# Designing an antibody Fv against a DUF1059 protein

The target is a bacterial DUF1059 domain-containing protein.

Target sequence: MKQNELGLKNGKWLIANCGNYPSESNCKVVLMAPDNQREDLLDAVVDHAVKCHGHANNRELRNEISKMLETMIVS

Starting VH and VL, each numbered sequentially: VH: QVQLQQSGTELMRPGASVKISCKAFGYTFTGYPMNWMKQRPGQGLDWIGYIRPRNGKATNNRKFKGKATLTVDRSSSTAYMELSSLTSEDSAVYYCARAAPIINYFAYWGQGTLVTVSA VL: DIVLTQSPTYLAVSLGQRATISCRASESVSKGENSFLHWYQQKPGQPPKLLIYRASDLESGIPARFSGSGSRTDFTLTINPVETDDVATYYCQQSLKRPFTFGSGTKLEIK

The two are predicted to dock like this:
Amino acid sequence: MKQNELGLKNGKWLIANCGNYPSESNCKVVLMAPDNQREDLLDAVVDHAVKCHGHANNRELRNEISKMLETMIVS
Amino acid sequence: QVQLQQSGTELMRPGASVKISCKAFGYTFTGYPMNWMKQRPGQGLDWIGYIRPRNGKATNNRKFKGKATLTVDRSSSTAYMELSSLTSEDSAVYYCARAAPIINYFAYWGQGTLVTVSA
Amino acid sequence: DIVLTQSPTYLAVSLGQRATISCRASESVSKGENSFLHWYQQKPGQPPKLLIYRASDLESGIPARFSGSGSRTDFTLTINPVETDDVATYYCQQSLKRPFTFGSGTKLEIK
Repeated sequence: MKQNELGLKNGKWLIANCGNYPSESNCKVVLMAPDNQREDLLDAVVDHAVKCHGHANNRELRNEISKMLETMIVS
Repeated sequence: QVQLQQSGTELMRPGASVKISCKAFGYTFTGYPMNWMKQRPGQGLDWIGYIRPRNGKATNNRKFKGKATLTVDRSSSTAYMELSSLTSEDSAVYYCARAAPIINYFAYWGQGTLVTVSA
Repeated sequence: DIVLTQSPTYLAVSLGQRATISCRASESVSKGENSFLHWYQQKPGQPPKLLIYRASDLESGIPARFSGSGSRTDFTLTINPVETDDVATYYCQQSLKRPFTFGSGTKLEIK
């Protein structure tokens, strides 16, 4: 499946790519959402980090993840 | 208020072993790896390794394999580092430090423990 | 291991002027939009103090006269204006690959 066949709406998207961070598990999970669903994405990424990577579920974790989100324009 | 309190100065002889402690306050101890650094007088910093308190698993810099052993006591929120077969090369200040949740930059350091090894 | 080379080793700057400290990595310490390069200040008898993380993010409580820039292999810490409280040794550190490594240090003095 090519990228444009995913049916992504045009516009700004936010991405959390586990593959861009050193981890003991070599996690390759990618989470993304349109820019207007930032909080939904953060909830999902925090849940993944706590459940799969053993992080403490607290404001410090959420704040760091929020700063780490990357952007992509789909056109 | 995250705080790391280390044990005091150690005056040691060659060939002995020493165990230094780092007690954690103000955060969930089992949620973060504890890191250790070495700094010889007037020199830079070497990362020794870290330990995950949740499962007791340590990851050491190869440079310190066989020299430093990392352990934790979850009930007292305390991390330990044992240095074995001490030589004058082990004379240094040793720091514990806690990283940020995801990226390993260190905002919280212990005060340091001076280890001096002399005949 | 990723080697971090700082320059200059010693830096003397007049009060109120700009200090610029370079850190060069032997291989990229950036991946995606993030740089895993961090800066610390250390005064005698004290642990290192975090100044800048992720190349350019200012740590809480650090004065805005400290700033960081760069990507991939070339990074800069800028202190502007330099004040007497800034007399210290400065280290860069990378956390992209284990073992985590520190730069050789830059000692800042007031001339």

All structures and binding effects described here are computed predictions, not measurements.

## VH Y105→W and VL R54→S

Q: How do VH Y105→W and VL R54→S affect the predicted favourability of binding?

A: It is essentially unaffected, so the starting design remains the parent sequence. VH Y105 only grazes target E64, and tryptophan finds no lasting contact. VL R54 lies against target K67 and hydrogen-bonds to its backbone. Serine does neither, which suggests those contacts are dispensable here.

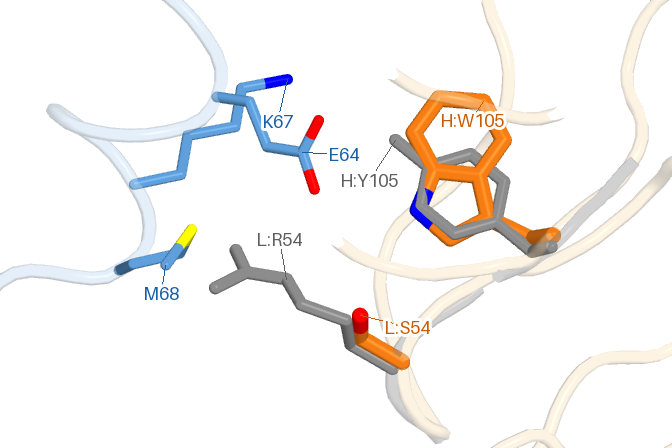
VL R54→S and VH Y105→W, with old side chains in gray, new ones in orange, and target E64, K67 and M68 in blue. In every panel, a dashed line is a polar contact in that particular model; the text counts only contacts that most of the models share.

## VH Y50→L and VL N34→Y

Q: Up, down or flat: where does predicted binding go with VH Y50→L and VL N34→Y?

A: Down, so the parent sequence stays. Leucine in CDR-H2 lacks the hydroxyl that bonds to target E24. In CDR-L1, tyrosine trades a hydrogen bond with target Y21 for one to the L69 backbone, plus packing on M68. VH I102 meanwhile loses touch with M68. Either mutation could be responsible.

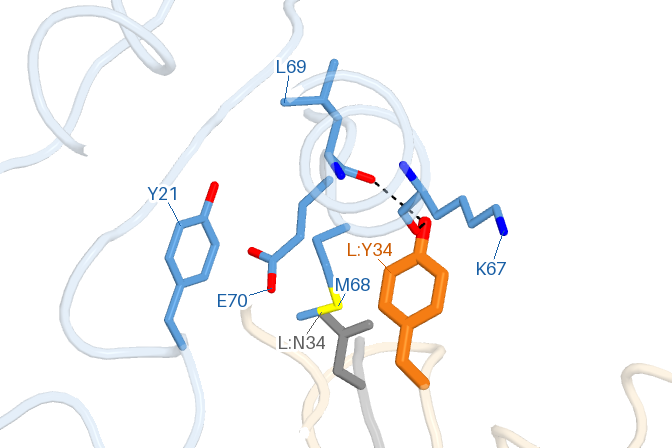
VL N34→Y beside target Y21, M68 and L69.

## VH G31→E and VH Y32→F

Q: Suppose I might order the variant with VH G31→E and Y32→F. Is it predicted to bind better or worse than the parent sequence?

A: Better, and both CDR-H1 mutations carry forward. Where glycine hardly reaches the target, glutamate rests on target A56 and hydrogen-bonds to N58. Phenylalanine keeps tyrosine's packing against target E60 but gives up its bonds to N58 and E60. The glutamate may compensate by taking over at N58, though the two effects are not separated.

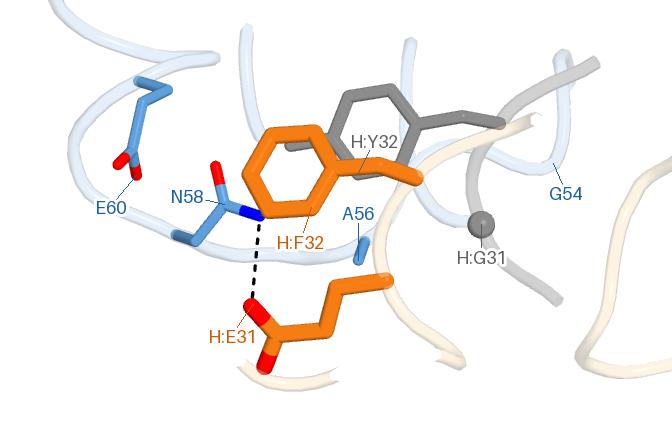
VH G31→E and Y32→F beside target A56, N58 and E60.

## VH F32→Y and VL E33→D

Q: What happens to the computed favourability of binding with VH F32→Y and VL E33→D?

A: It goes down, and neither is kept. The restored hydroxyl bonds to target N58 and E60 again. The shorter aspartate stays near the like charge of target E70 and loses a bond to the T71 backbone, while VL K31 loses its bond to target G19. Regaining hydrogen bonds in one loop does not guarantee a net improvement.

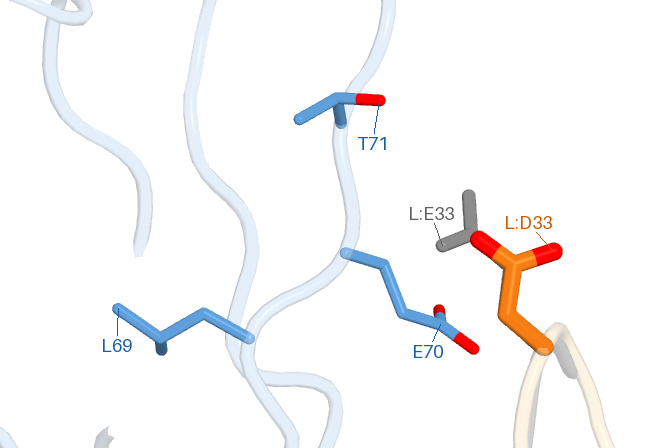
VL E33→D beside target L69, E70 and T71.

## VH E31→N and VL R54→A

Q: Is modelled binding up, down or flat with VH E31→N and VL R54→A?

A: Down, so the parent sequence stands. Asparagine still meets target A56 but drops the N58 hydrogen bond. Alanine largely releases target K67, which forms a salt bridge with VL D57 instead. Since the earlier variant with serine at VL 54 holds level, the lost glutamate is the likelier cause.

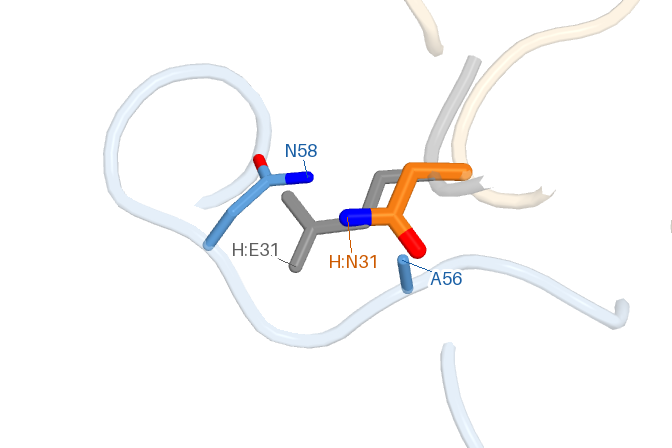
VH E31→N beside target A56 and N58.

## VH F32→L and VH Y105→G

Q: If I order VH F32→L with Y105→G, should I expect better or worse binding?

A: Far worse, by prediction, and both are dropped. Leucine scarcely reaches target E60. Glycine removes the hydrogen bond that VH Y105 makes to target E64 in this parent sequence, and the backbones of VH I102 and I103 lose theirs too. A flexible glycine may loosen CDR-H3, although either missing ring could matter.

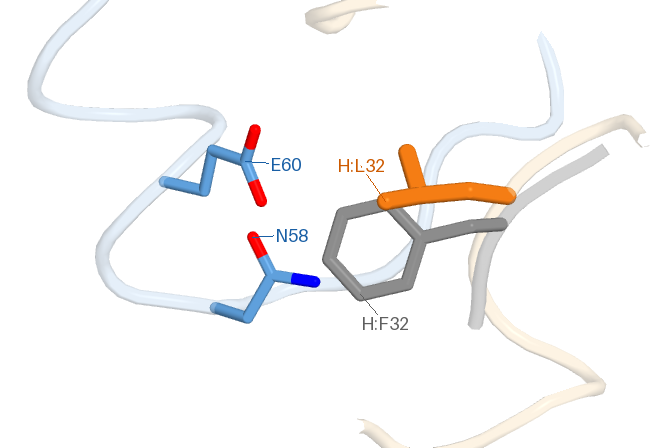
VH F32→L beside target N58 and E60.

## VH I103→S and VL N34→W

Q: How does the predicted favourability of binding respond to VH I103→S and VL N34→W?

A: It goes up, and this variant becomes the parent sequence. Asparagine contacts only target M68, whereas tryptophan spreads across M68, L69 and E70. Serine gives up isoleucine's packing but still hydrogen-bonds to target E64, which gains a salt bridge with VL R54. Surface buried by the broad indole plausibly helps, but the gain belongs to the pair.

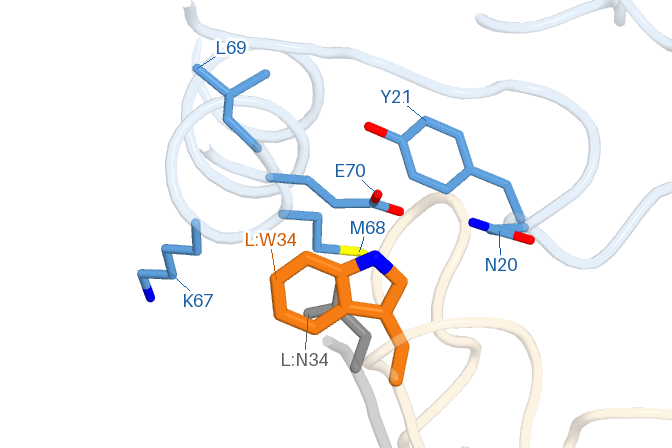
VL N34→W beside target Y21, M68, L69 and E70.

## VH E31→G and VH I102→F

Q: Up, down or flat: what do VH E31→G and I102→F do to predicted binding?

A: Sharply down, so neither carries forward. Glycine forfeits the hold on target A56 and N58. In CDR-H3, isoleucine nestles among target Y21, H55, L61 and M68, and phenylalanine exchanges M68 for I65. The salt bridge from VH R98 to target E60 also disappears, perhaps because the bulkier ring displaces the loop.

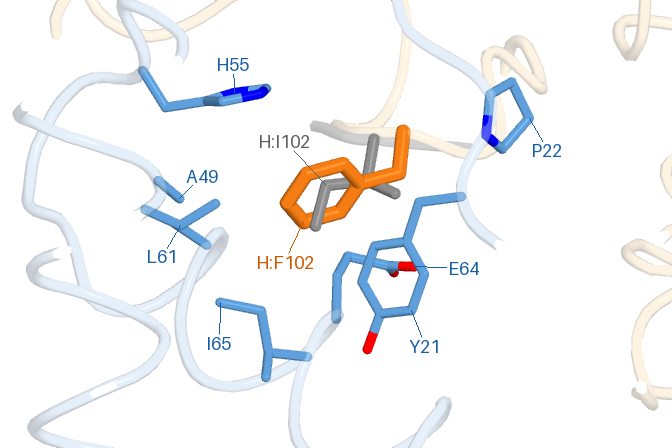
VH I102→F among target Y21, H55, L61 and I65.

## VH P101→L and VH Y105→K

Q: I'm considering VH P101→L with Y105→K. Is this variant expected to bind better or worse?

A: Worse, and the parent sequence is retained. Proline sits against target E60 and L61; leucine keeps L61 and adds a backbone bond to E64. Lysine, replacing a tyrosine that only brushes target E64, finds no stable partner, and VL R54 loses its salt bridge there. Proline's rigidity may help shape CDR-H3.

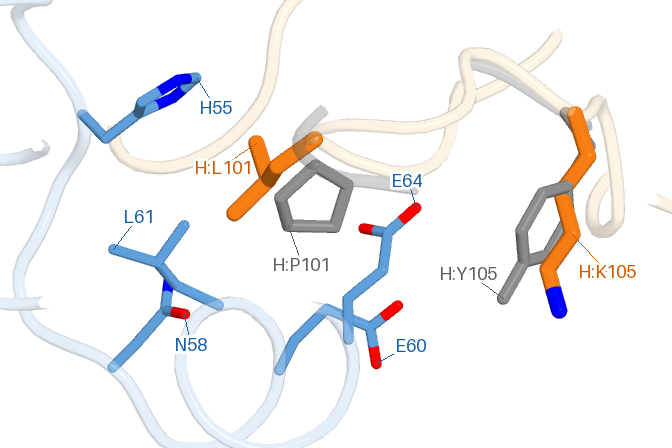
VH P101→L and Y105→K beside target E60, L61 and E64.

## VH P101→Y and VL G32→E

Q: How is the modelled favourability of binding affected by VH P101→Y and VL G32→E?

A: It goes down, and both are set aside. Tyrosine adds contacts with target H55 and N58, and glutamate settles against N20, which glycine only skims. However, VH I102 loses target L61 and VH S103 loses its bond to E64. The new contacts may come at the expense of the neighbours' fit.

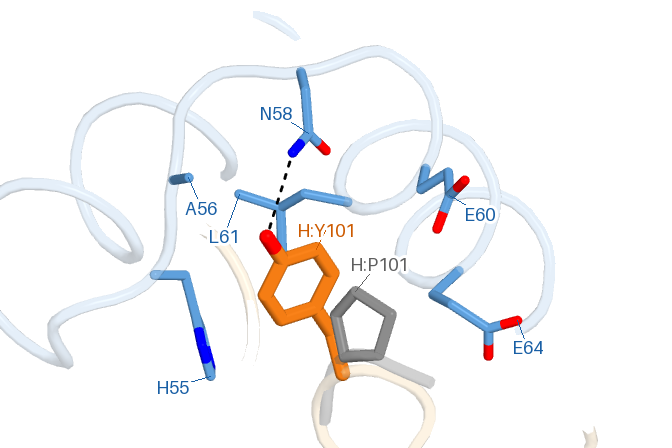
VH P101→Y beside target H55, N58, E60 and L61.

## VH I102→L and VL F36→R

Q: Does computed binding go up, go down or stay flat with VH I102→L and VL F36→R?

A: Far down, leaving the parent sequence in place. Leucine, the same size as isoleucine but differently branched, swaps target H55 and M68 for E64 and I65. Arginine bonds to the target N20 backbone but abandons phenylalanine's packing on P22 and M68, while VL W34 loses target L69 and E70. Disrupted nonpolar packing in both loops is a likely explanation.

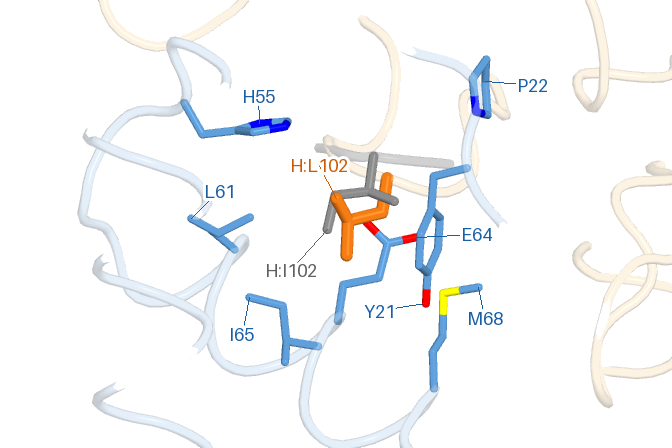
VH I102→L among target Y21, H55, L61, I65 and M68.

## VH R54→I and VL Y53→F

Q: Before I order VH R54→I with VL Y53→F, is predicted binding better or worse?

A: Neither; it is about the same, and the parent sequence stays. VH R54 only skirts target G54, H55 and A56, so isoleucine has little to lose. Phenylalanine in the VL framework removes a hydrogen bond to target K67, again suggesting that bonds to this lysine contribute little.

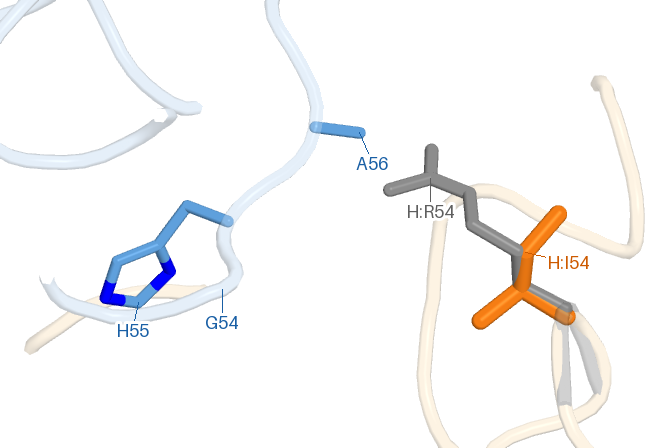
VH R54→I beside target G54, H55 and A56.

## VH Y50→K and VH Y105→R

Q: What do VH Y50→K and Y105→R do to the predicted favourability of binding?

A: It hardly moves, and neither is adopted. Lysine turns the hydrogen bond with target E24 into a salt bridge, and arginine turns a glancing contact with E64 into another. The cost of stripping water from these charges may cancel their attraction.

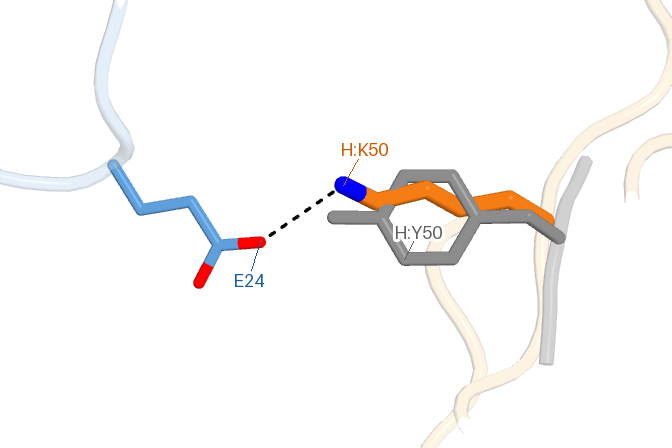
VH Y50→K beside target E24.

## VH S103→R and VL G32→R

Q: Up, down or flat: how does expected binding change with VH S103→R and VL G32→R?

A: Down, so both are discarded. VH R103 replaces serine's hydrogen bond to target E64 with a salt bridge, and VL R32 makes a new one with target E70. Yet VH R98 loses its bridge to target E60, and VH I102 leaves target Y21. Accommodating the long side chains may disturb more valuable contacts.

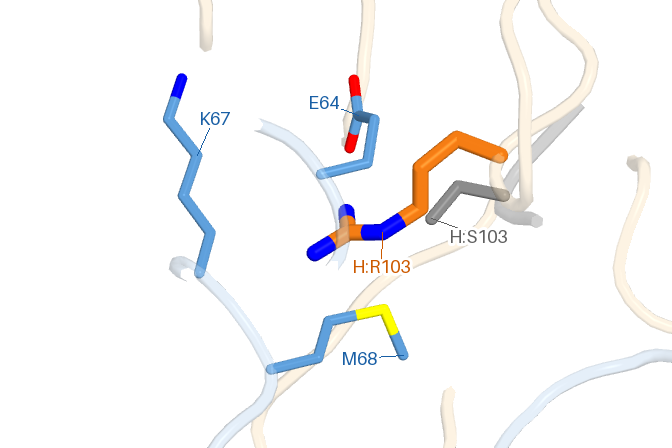
VH S103→R beside target E64, K67 and M68.

## VH A100→R and VL F36→Y

Q: Say I order VH A100→R with VL F36→Y. Is it predicted to bind better or worse?

A: Better, making it the new parent sequence. Arginine lies against target E64, which alanine hardly reaches, although VH S103 loses its bond there. Tyrosine bonds to the target N20 backbone, as arginine at VL 36 does, but also preserves the ring's packing on P22 and M68. That combination may explain the gain, though neither mutation is tested alone.

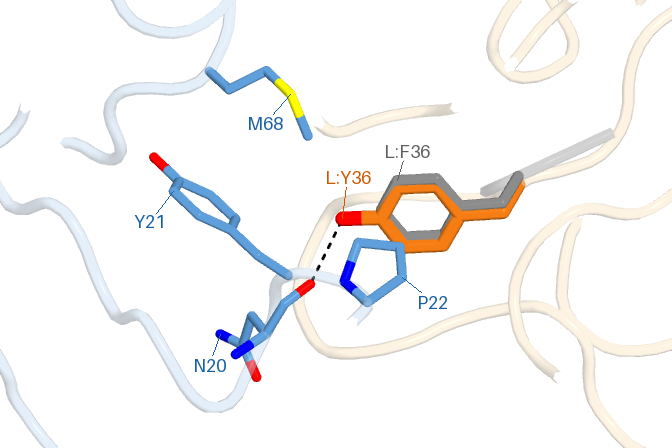
VL F36→Y beside target N20, P22 and M68.

## VH I102→P and VL Y36→Q

Q: How does the computed favourability of binding change with VH I102→P and VL Y36→Q?

A: It falls steeply, and neither is kept. Isoleucine here touches target Y21, H55, L61, I65 and M68, while proline reaches only Y21. Glutamine retains target P22 but loses M68 and the N20 hydrogen bond. Together they probably leave the hydrophobic patch poorly covered.

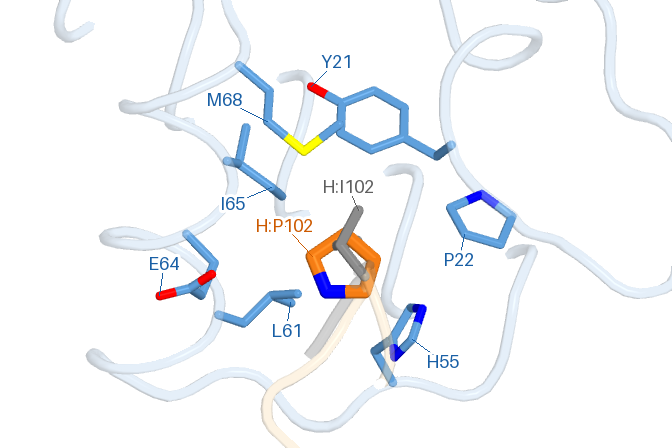
VH I102→P among target Y21, H55, L61, I65 and M68.

## What the target wants from a binder

The best design carries VH G31→E, Y32→F, A100→R and I103→S with VL N34→W and F36→Y. It is predicted to bind far better than the start, with a confidently modelled interface.

Final sequences: VH: QVQLQQSGTELMRPGASVKISCKAFGYTFTEFPMNWMKQRPGQGLDWIGYIRPRNGKATNNRKFKGKATLTVDRSSSTAYMELSSLTSEDSAVYYCARARPISNYFAYWGQGTLVTVSA VL: DIVLTQSPTYLAVSLGQRATISCRASESVSKGEWSYLHWYQQKPGQPPKLLIYRASDLESGIPARFSGSGSRTDFTLTINPVETDDVATYYCQQSLKRPFTFGSGTKLEIK

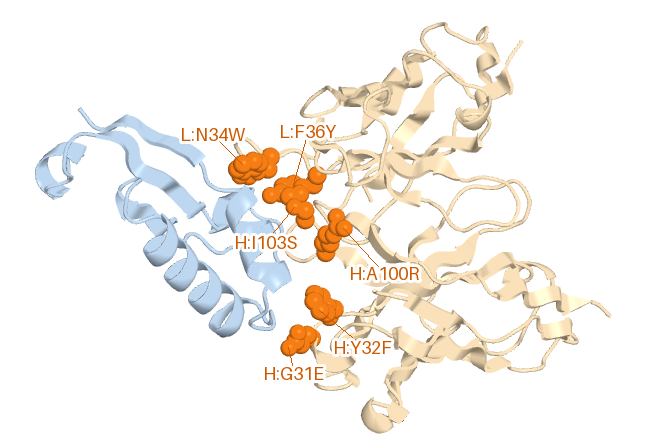
The final complex, with the target pale blue, the binder pale orange and the mutated side chains as orange spheres.

Because the mutations come in pairs, preferences at single positions are inferences. The predictions favour isoleucine at VH 102, filling the patch around target Y21, L61 and M68, with proline beside it at VH 101. They also favour aromatic rings around target M68: tryptophan at VL 34 and tyrosine at VL 36.

Around that core, they favour glutamate at VH 31 bonding to target N58, phenylalanine at VH 32 and arginine at VH 98 against target E60, arginine at VH 100 against target E64, and a small serine at VH 103. A hydrogen-bond donor at VH 50 suits target E24, while bonds to target K67 appear optional.

The predictions argue against reshaping VH 101 or 102, removing the rings at VH 32 or VL 36, placing glycine at VH 105, and adding salt bridges at the expense of existing packing.